Student: The target is glutaredoxin-3 from Enterobacterales: MANIEIYTKATCPFCHRAKALLNSKGAAFSEIAIDGDNVKREAMIARSGRTTVPQIFIDGPTYWRL

The starting antibody Fv, numbered sequentially along each chain, is: VH: QVQLVQSGAEVKKPGSSVKVSCKASGYTFTNSAINWVRQAPGQGLEYLGIIAFLSGKTNYNEKFKGRVTITADKSTSTAYMELSSLRSEDTAVYYCARLYYDDDYPDGAFDVWGQGTMVTVSS VL: DVVMTQSPLSLPVTLGQPASISCRSSQSLVDFNGDNLLYWFQQRPGQSPRRLIYQASNRSSGVPDRFSGSGSGTDFTLKISRVEAEDVGVYYCMQDLQMPVTFGQGTKLEIK

Modelled complex:
């Protein structure tokens, strides 16, 4: 089964849109807030190659690019 | 001035390993990551992987997983890429390129590149 | 992996004339912020790549305004309004929406 993780910041309006889309599809997900947490931010950066939120990862196929 | 300076050219035999360095200067390294890219002679660009400078967390292109190791030394502001079990098709120029993070910087992806390190694999 | 396809692969151009390079991706490069994560690089003979365009249409610092990028989704274009001798080299598109980062094959621009 797909395990969905989303990296977010509190001041990220598109993060709210991404979560709403996942909810509308009935997809369960874990939120990883990076606000004030360099360890989580660095994990997102290494995993995605990007520094911006949201970043969404799906265990299995990566077709959830919204 | 923002700069990535790489180690010098290397000539290697098949089956050996090479370790290329990339020293960063002129910016805050702990707000960045280093990408590694290679280019075989007369060919295009191929991605190897990334390291986040502060934590040392890495992500490798699956094509090279098992042969590539990327590390960082924060005290010297230097990233390293090591490629093992070298073959003739690994002959290429190896580049480092930064991913810079700053709230006031619009996009720091691949904005600065090292000068390149030629690695020649021949018997 | 996201496949990046450039055309043409070889582009002979007369000095002072415009040039146009196409890049197509195997999937949309639009992220959740609505940004197209498509980048253009110039590699002059014997040099490292240099970033020209970030996020499809933004010129990097120090890049002359004769360079422009356009497109969205899967179809992107780099244009040089008036080719100069210093523009000789290979041009690459790149995506960093999805790991691994992938590049187009390159377009070699030559003066004819």
């Amino acid at each position: 089964m797909a395990n969905i993780e989303i990296y977010t910041k509190a001041t990220c309006p598109f993060c709210h849109r991404a979560k709403a889309l996942l909810n509308s599809k009935g997809a369960a997900f874990s939120e990883i807030a990076i606000d004030g947490d360099n360890v989580k931010r660095e994990a997102m950066i290494a995993r995605s190659g990007r520094t911006t939120v949201p970043q969404i990862f799906i265990d299995g196929p990566t077709y959830w690019r919204l | 001035q923002v700069q990535l300076v790489q180690s010098g050219a290397e000539v290697k035999k098949p089956g050996s390993s090479v370790k290329v360095s990339c020293k960063a200067s002129g910016y805050t390294f702990t707000n960045s990551a280093i990408n590694w890219v290679r280019q075989a002679p007369g060919q295009g660009l191929e991605y190897l992987g990334i390291i986040a400078f502060l934590s040392g967390k890495t992500n490798y292109n699956e094509k090279f997983k098992g042969r590539v190791t990327i590390t960082a030394d924060k005290s010297t502001s230097t990233a390293y890429m090591e490629l093992s079990s070298l073959r003739s098709e690994d002959t290429a120029v190896y580049y480092c390129a930064r991913l810079y993070y700053d709230d006031d910087y619009p996009d720091g992806a691949f904005d600065v590149w090292g000068q390149g390190t030629m690695v020649t694999v021949s018997s | 992996d996201v496949v990046m396809t450039q055309s043409p692969l070889s582009l002979p151009v007369t000095l002072g004339q415009p040039a146009s390079i196409s890049c197509r991706s195997s999937q949309s490069l639009v992220d959740f912020n609505g940004d197209n994560l498509l980048y253009w690089f110039q590699q002059r003979p014997g040099q490292s790549p240099r970033r020209l365009i970030y996020q499809a249409s933004n010129r990097s610092s120090g890049v002359p305004d004769r360079f422009s990028g356009s497109g969205s989704g899967t179809d992107f274009t780099l244009k040089i309004s008036r080719v100069e001798a210093e523009d000789v080299g290979v041009y690459y598109c790149m995506q960093d929406l999805q790991m691994p980062v992938t590049f187009g094959q390159g377009t070699k621009l030559e003066i004819k």

Tutor: All structures and binding effects here are computed predictions, not measurements.

Student: What does Y to Q at VH position 101 do?

Tutor: This CDR-H3 tyrosine rests against target R41 and T51. Computed binding stays about level. Glutamine touches and hydrogen-bonds to T51, perhaps offsetting the lost ring. The parent sequence, our best design so far, stays.

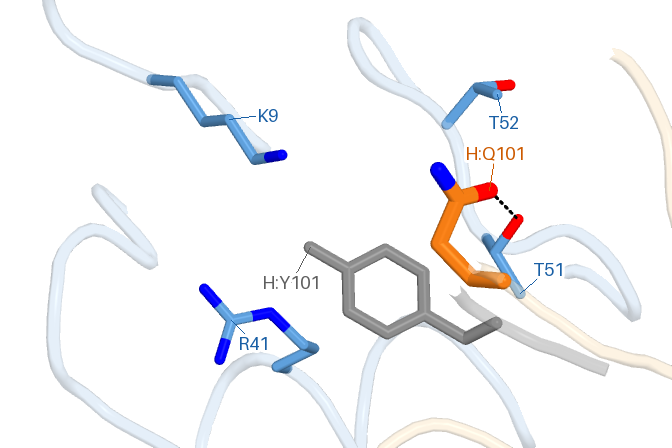
Y to Q at VH position 101 near target R41 and T51, with the old side chain gray, the new one orange and target residues blue. In every panel, a dashed line is a polar contact in that particular model; only those that persist from model to model count as bonds in the text.

Student: What about V to I at VL position 30 with N to G at position 33?

Tutor: In CDR-L1, V30 has no consistent contact, while N33 touches target F14 and hydrogen-bonds to the backbone of target V53. The pair ranks worse and is dropped. No reliable complex emerges. Losing the asparagine's contacts could be responsible, but neither swap is isolated.

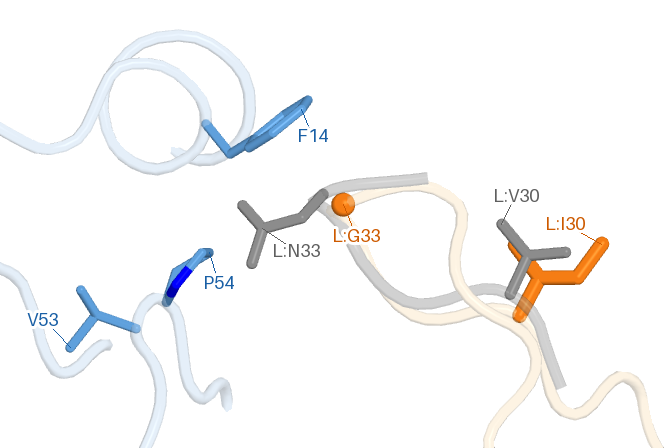
V to I at VL position 30 and N to G at position 33, near target F14, V53 and P54.

Student: And F to S at VL position 32?

Tutor: The ring lies against target A18, L21, P54 and L66. Computed binding goes down sharply, so phenylalanine stays. The variant's placement is uncertain, but a small polar serine probably cannot cover this hydrophobic patch.

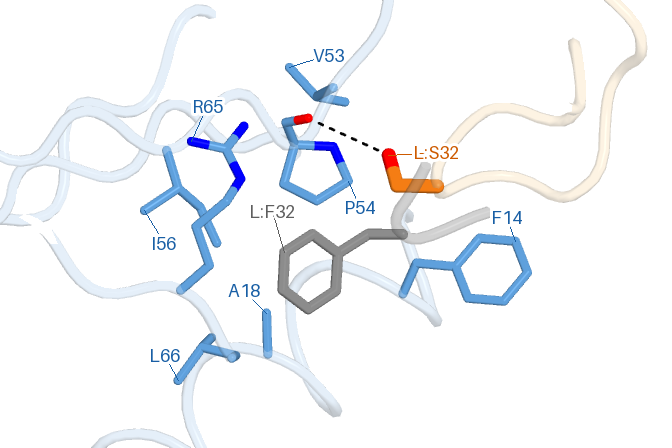
F to S at VL position 32, near target F14, A18, P54 and L66.

Student: How does Y to V at VH position 100 fare?

Tutor: This tyrosine only grazes target T51. The swap ranks about the same and is not kept. Valine grazes T51 too, suggesting the ring adds little to the interface.

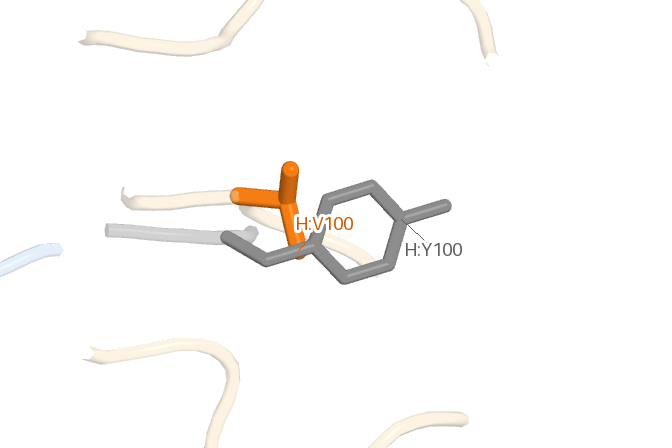
Y to V at VH position 100, with no target residue close enough to show.

Student: And N to S at VH position 31?

Tutor: This CDR-H1 asparagine just brushes target R41. Computed binding hardly moves, and the parent sequence stands. Serine makes no lasting contact, so the position seems peripheral.

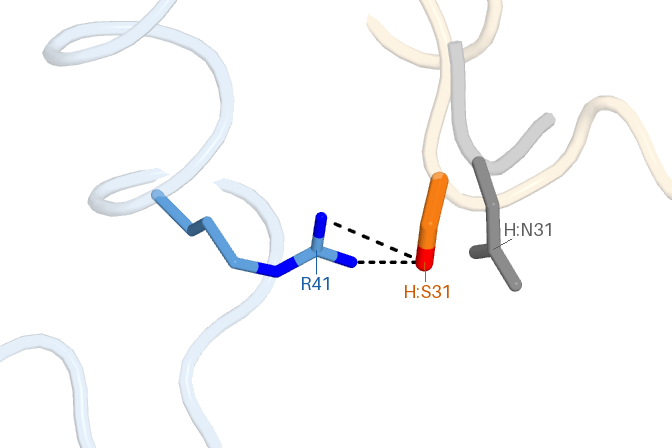
N to S at VH position 31, near target R41.

Student: What about D to Y at VH position 107 with N to E at VL position 33?

Tutor: VH D107 forms a salt bridge with target R50, and VL N33 meets target F14 and V53. The pair ranks far worse and is discarded. There is no dependable structure to read. Removing the charge and lengthening the backbone-binding side chain are both possible causes.

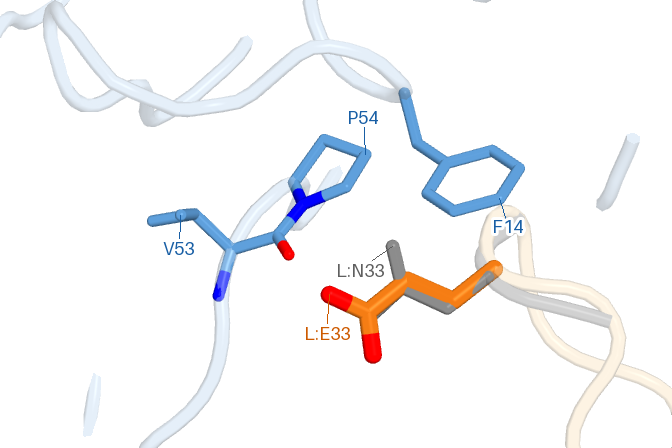
N to E at VL position 33, overlaid on the parent sequence's pose near target F14, V53 and P54.

Student: What happens with A to K at VH position 52?

Tutor: This CDR-H2 alanine sits against E42 in a target helix. The swap is predicted to diminish binding greatly, so alanine stays. The complex cannot be modelled confidently. Lysine could in principle pair with glutamate, but there is probably too little room.

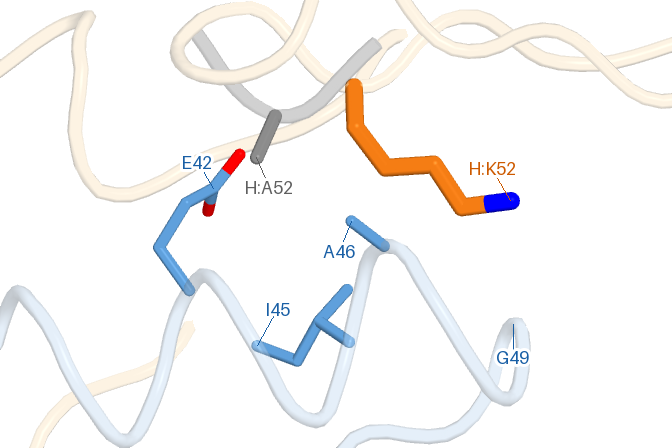
A to K at VH position 52, near target E42, I45 and A46.

Student: And K to I at VH position 57?

Tutor: The lysine touches target A43 on that helix. Computed binding goes up, and the swap enters the parent sequence. Isoleucine covers both target A43 and A46, while VL M99 gains contact with target G49. A branched hydrocarbon likely suits the alanine methyl groups better than a flexible, charged chain.

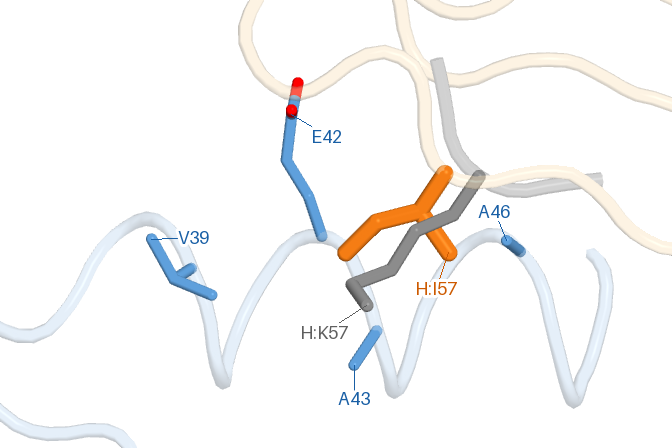
K to I at VH position 57, near target A43 and A46.

Student: How about I to W at VH position 50 with N to D at VL position 33?

Tutor: VH I50 leans on target A46, and VL N33 contacts target F14 and the V53 backbone. The pair is computed to be strongly unfavorable and is dropped. Its geometry is unresolved. Tryptophan may crowd the helix, or aspartate may fail because its side chain lacks a hydrogen-bond donor.

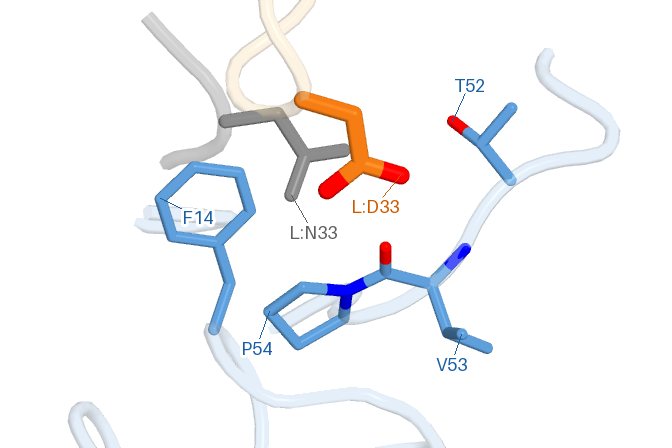
N to D at VL position 33, near target F14, V53 and P54.

Student: What does D to G at VL position 96 do?

Tutor: This CDR-L3 aspartate lies against target R50 in a salt bridge. The swap is predicted to boost binding and is carried forward. Glycine only skims target S48 and R50, but target Y63 gains a backbone hydrogen bond from VL F32 and contact with VL L97. Removing the side chain may let these loops settle closer, outweighing the lost bridge.

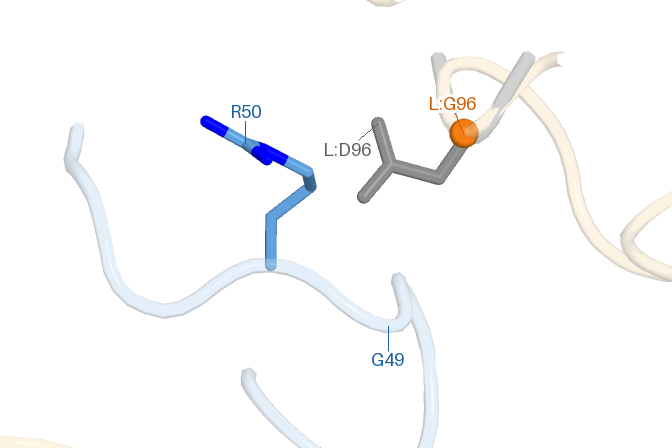
D to G at VL position 96, near target G49 and R50.

Student: And N to R at VH position 59 with Y to H at position 101?

Tutor: VH N59 hydrogen-bonds to the target backbone at A46 and R47. VH Y101 now spans target R41, E42, I45 and T51, hydrogen-bonding to E42. Computed binding goes down steeply, so neither is kept. Arginine retains the bond to R47 but not A46, while histidine bonds to R41 and leaves E42. VL F32 also loses its bond to target Y63. Either swap could be loosening the fit along the helix.

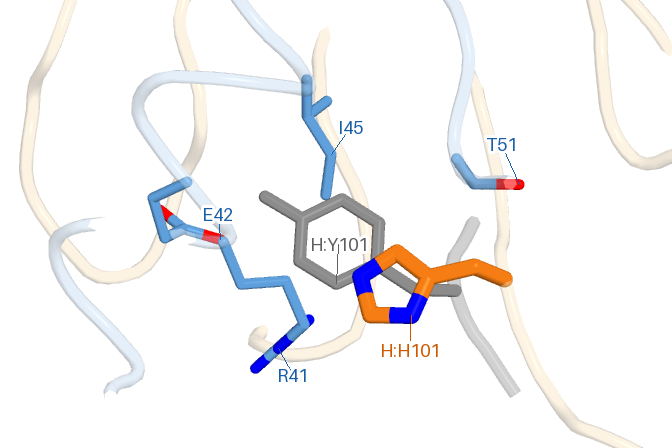
Y to H at VH position 101, near target R41, E42, I45 and T51.

Student: What about F to A at VH position 53 with L to F at position 54?

Tutor: VH F53 scarcely reaches target E42, while VH L54 touches target N38 and bonds to E42 through its backbone. The pair ranks better and joins the parent sequence. Alanine remains marginal; the new phenylalanine keeps leucine's contacts and also lies against E42. The ring may cover the helix better, though this round cannot separate the swaps.

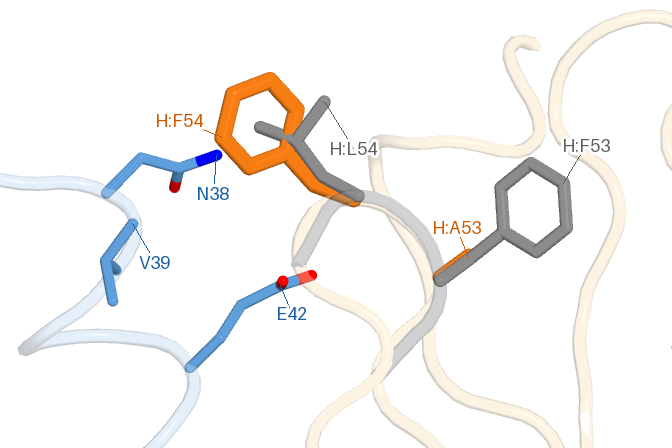
F to A at VH position 53 and L to F at position 54, near target N38, V39 and E42.

Student: And L to I at VH position 99 with D to I at position 107?

Tutor: VH L99 contacts target G49 and T51, and VH D107 pairs with target R50. Together the swaps are expected to hurt, and are dropped. VH I99 keeps only G49, and VH I107 has no stable partner. R50 trades its hydrogen bond with VL Y39 for bonds to the VL G96 and L97 backbones. Lost packing or lost charge pairing could explain the decline.

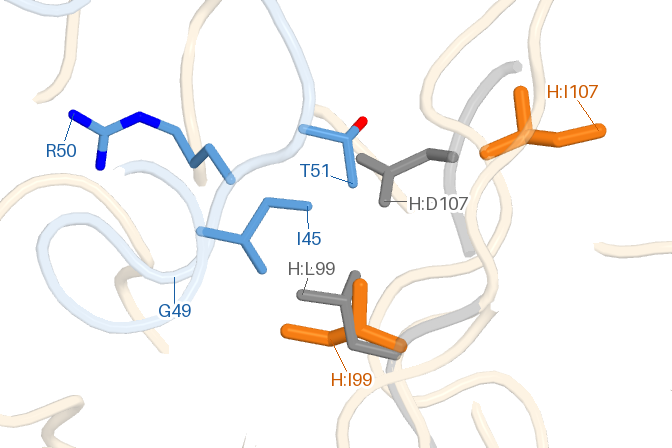
L to I at VH position 99 and D to I at position 107, near target G49, R50 and T51.

Student: How do I to M at VH position 57 and G to D at VL position 96 fare?

Tutor: The isoleucine covers target A43 and A46, and the glycine skims target S48 and R50. The pair ranks worse, so the parent sequence stands. Methionine misses A46. Aspartate restores its salt bridge, but VL F32 and L97 lose their links to target Y63. That mirrors the earlier round at VL position 96, so aspartate probably contributes.

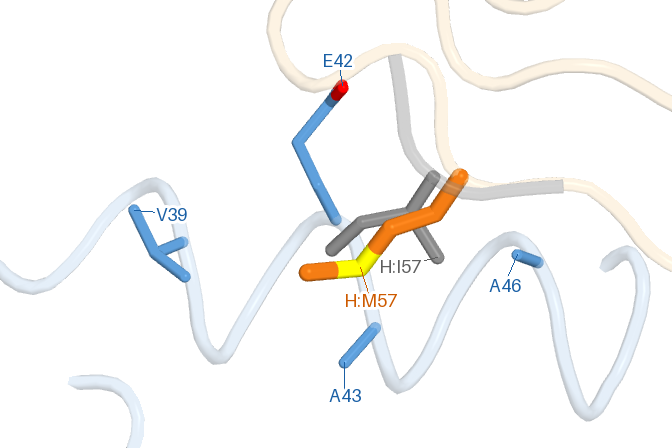
I to M at VH position 57, near target A43 and A46.

Student: What about F to Y at VH position 54?

Tutor: The phenylalanine lies on target N38 and E42. The swap is computed to be neutral and is not adopted. Tyrosine makes the same contacts, including the backbone bond, so its hydroxyl apparently adds little.

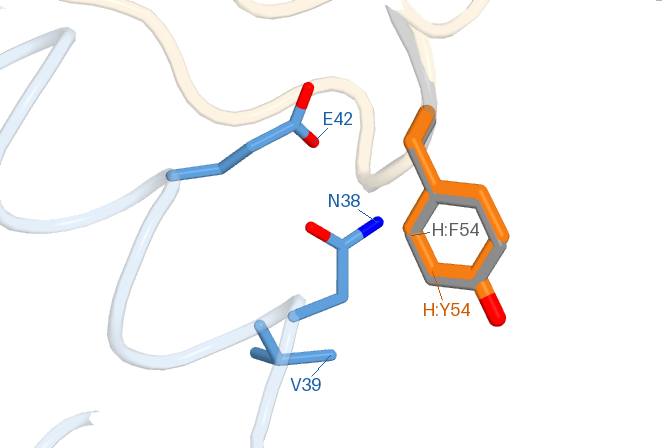
F to Y at VH position 54, near target N38, V39 and E42.

Student: And N to V at VH position 59?

Tutor: The asparagine bonds to the target backbone at A46 and R47. Computed binding goes down, so it stays. Valine touches both residues without hydrogen bonding, and VL contacts with target Y63 and R65 also slip. The amide likely helps position the antibody.

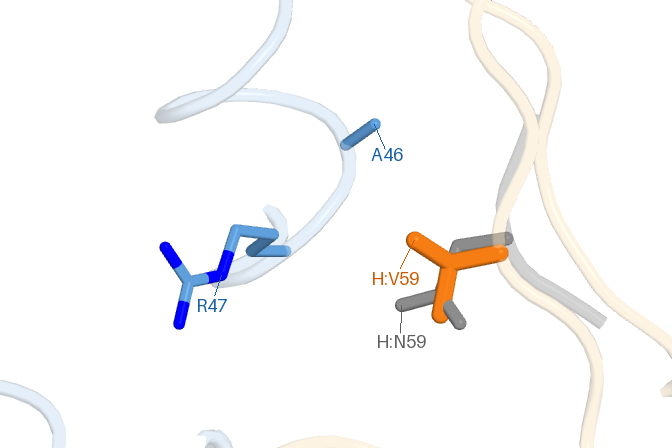
N to V at VH position 59, near target A46 and R47.

Student: What does A to M at VH position 52 do?

Tutor: The alanine still sits against target E42. The swap ranks far worse and is discarded. Methionine reaches target E42, I45 and A46, and new salt bridges appear elsewhere, but VH I50, S55 and N59 lose packing against the helix. As with lysine, bulk probably disrupts a close fit.

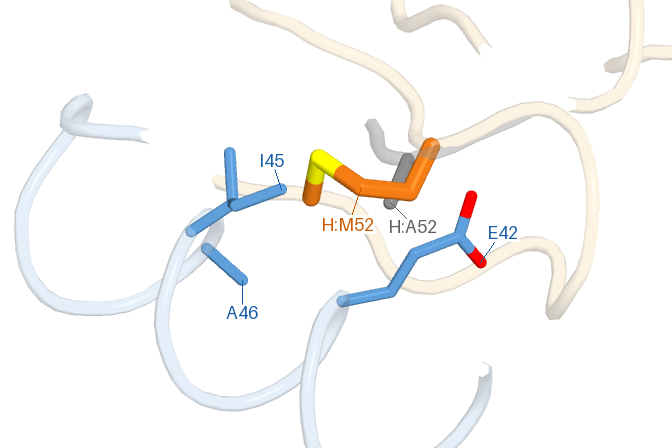
A to M at VH position 52, near target E42, I45 and A46.

Student: And D to S at VL position 31?

Tutor: This aspartate lightly brushes target R50 and Y63. Computed binding is essentially unchanged, and the parent sequence stays. Serine has no regular contact, and R50 loses its bonds with VH D107 and VL Y39. The contacts do not explain why that costs so little.

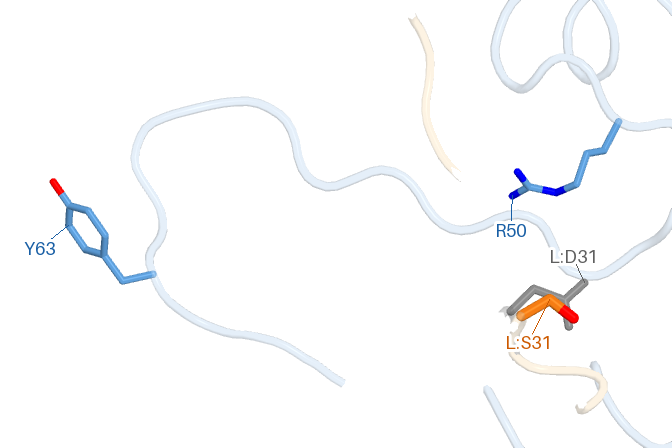
D to S at VL position 31, near target R50 and Y63.

Student: Which design ranks best overall?

Tutor: The one carrying VH A53, F54 and I57 with VL G96, which ranks far better than the start and has a confidently predicted interface: VH: QVQLVQSGAEVKKPGSSVKVSCKASGYTFTNSAINWVRQAPGQGLEYLGIIAAFSGITNYNEKFKGRVTITADKSTSTAYMELSSLRSEDTAVYYCARLYYDDDYPDGAFDVWGQGTMVTVSS VL: DVVMTQSPLSLPVTLGQPASISCRSSQSLVDFNGDNLLYWFQQRPGQSPRRLIYQASNRSSGVPDRFSGSGSGTDFTLKISRVEAEDVGVYYCMQGLQMPVTFGQGTKLEIK

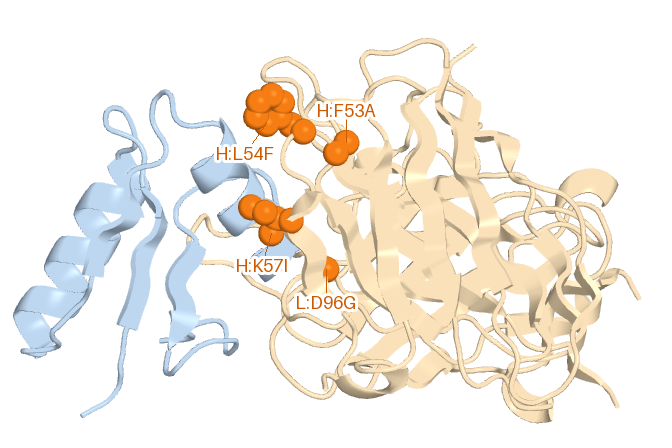
The whole final complex, with the target pale blue, the binder pale orange and side chains that differ from the start as orange spheres.

Student: What does this target want from a binder?

Tutor: Along the target helix from N38 to R47, the predictions favor a close-fitting CDR-H2: small alanine at VH position 52, branched hydrophobic isoleucine at 57, and asparagine at 59 to bond with the target backbone. Alongside VH A53, either phenylalanine or tyrosine suits position 54.

In VL, they favor phenylalanine at 32 for the hydrophobic patch, and glycine at 96, even at the cost of a salt bridge. VL N33 and VH D107 seem worth keeping, although they change only in paired swaps. Above all, the predictions argue against bulk at VH position 52 and a small polar residue at VL position 32.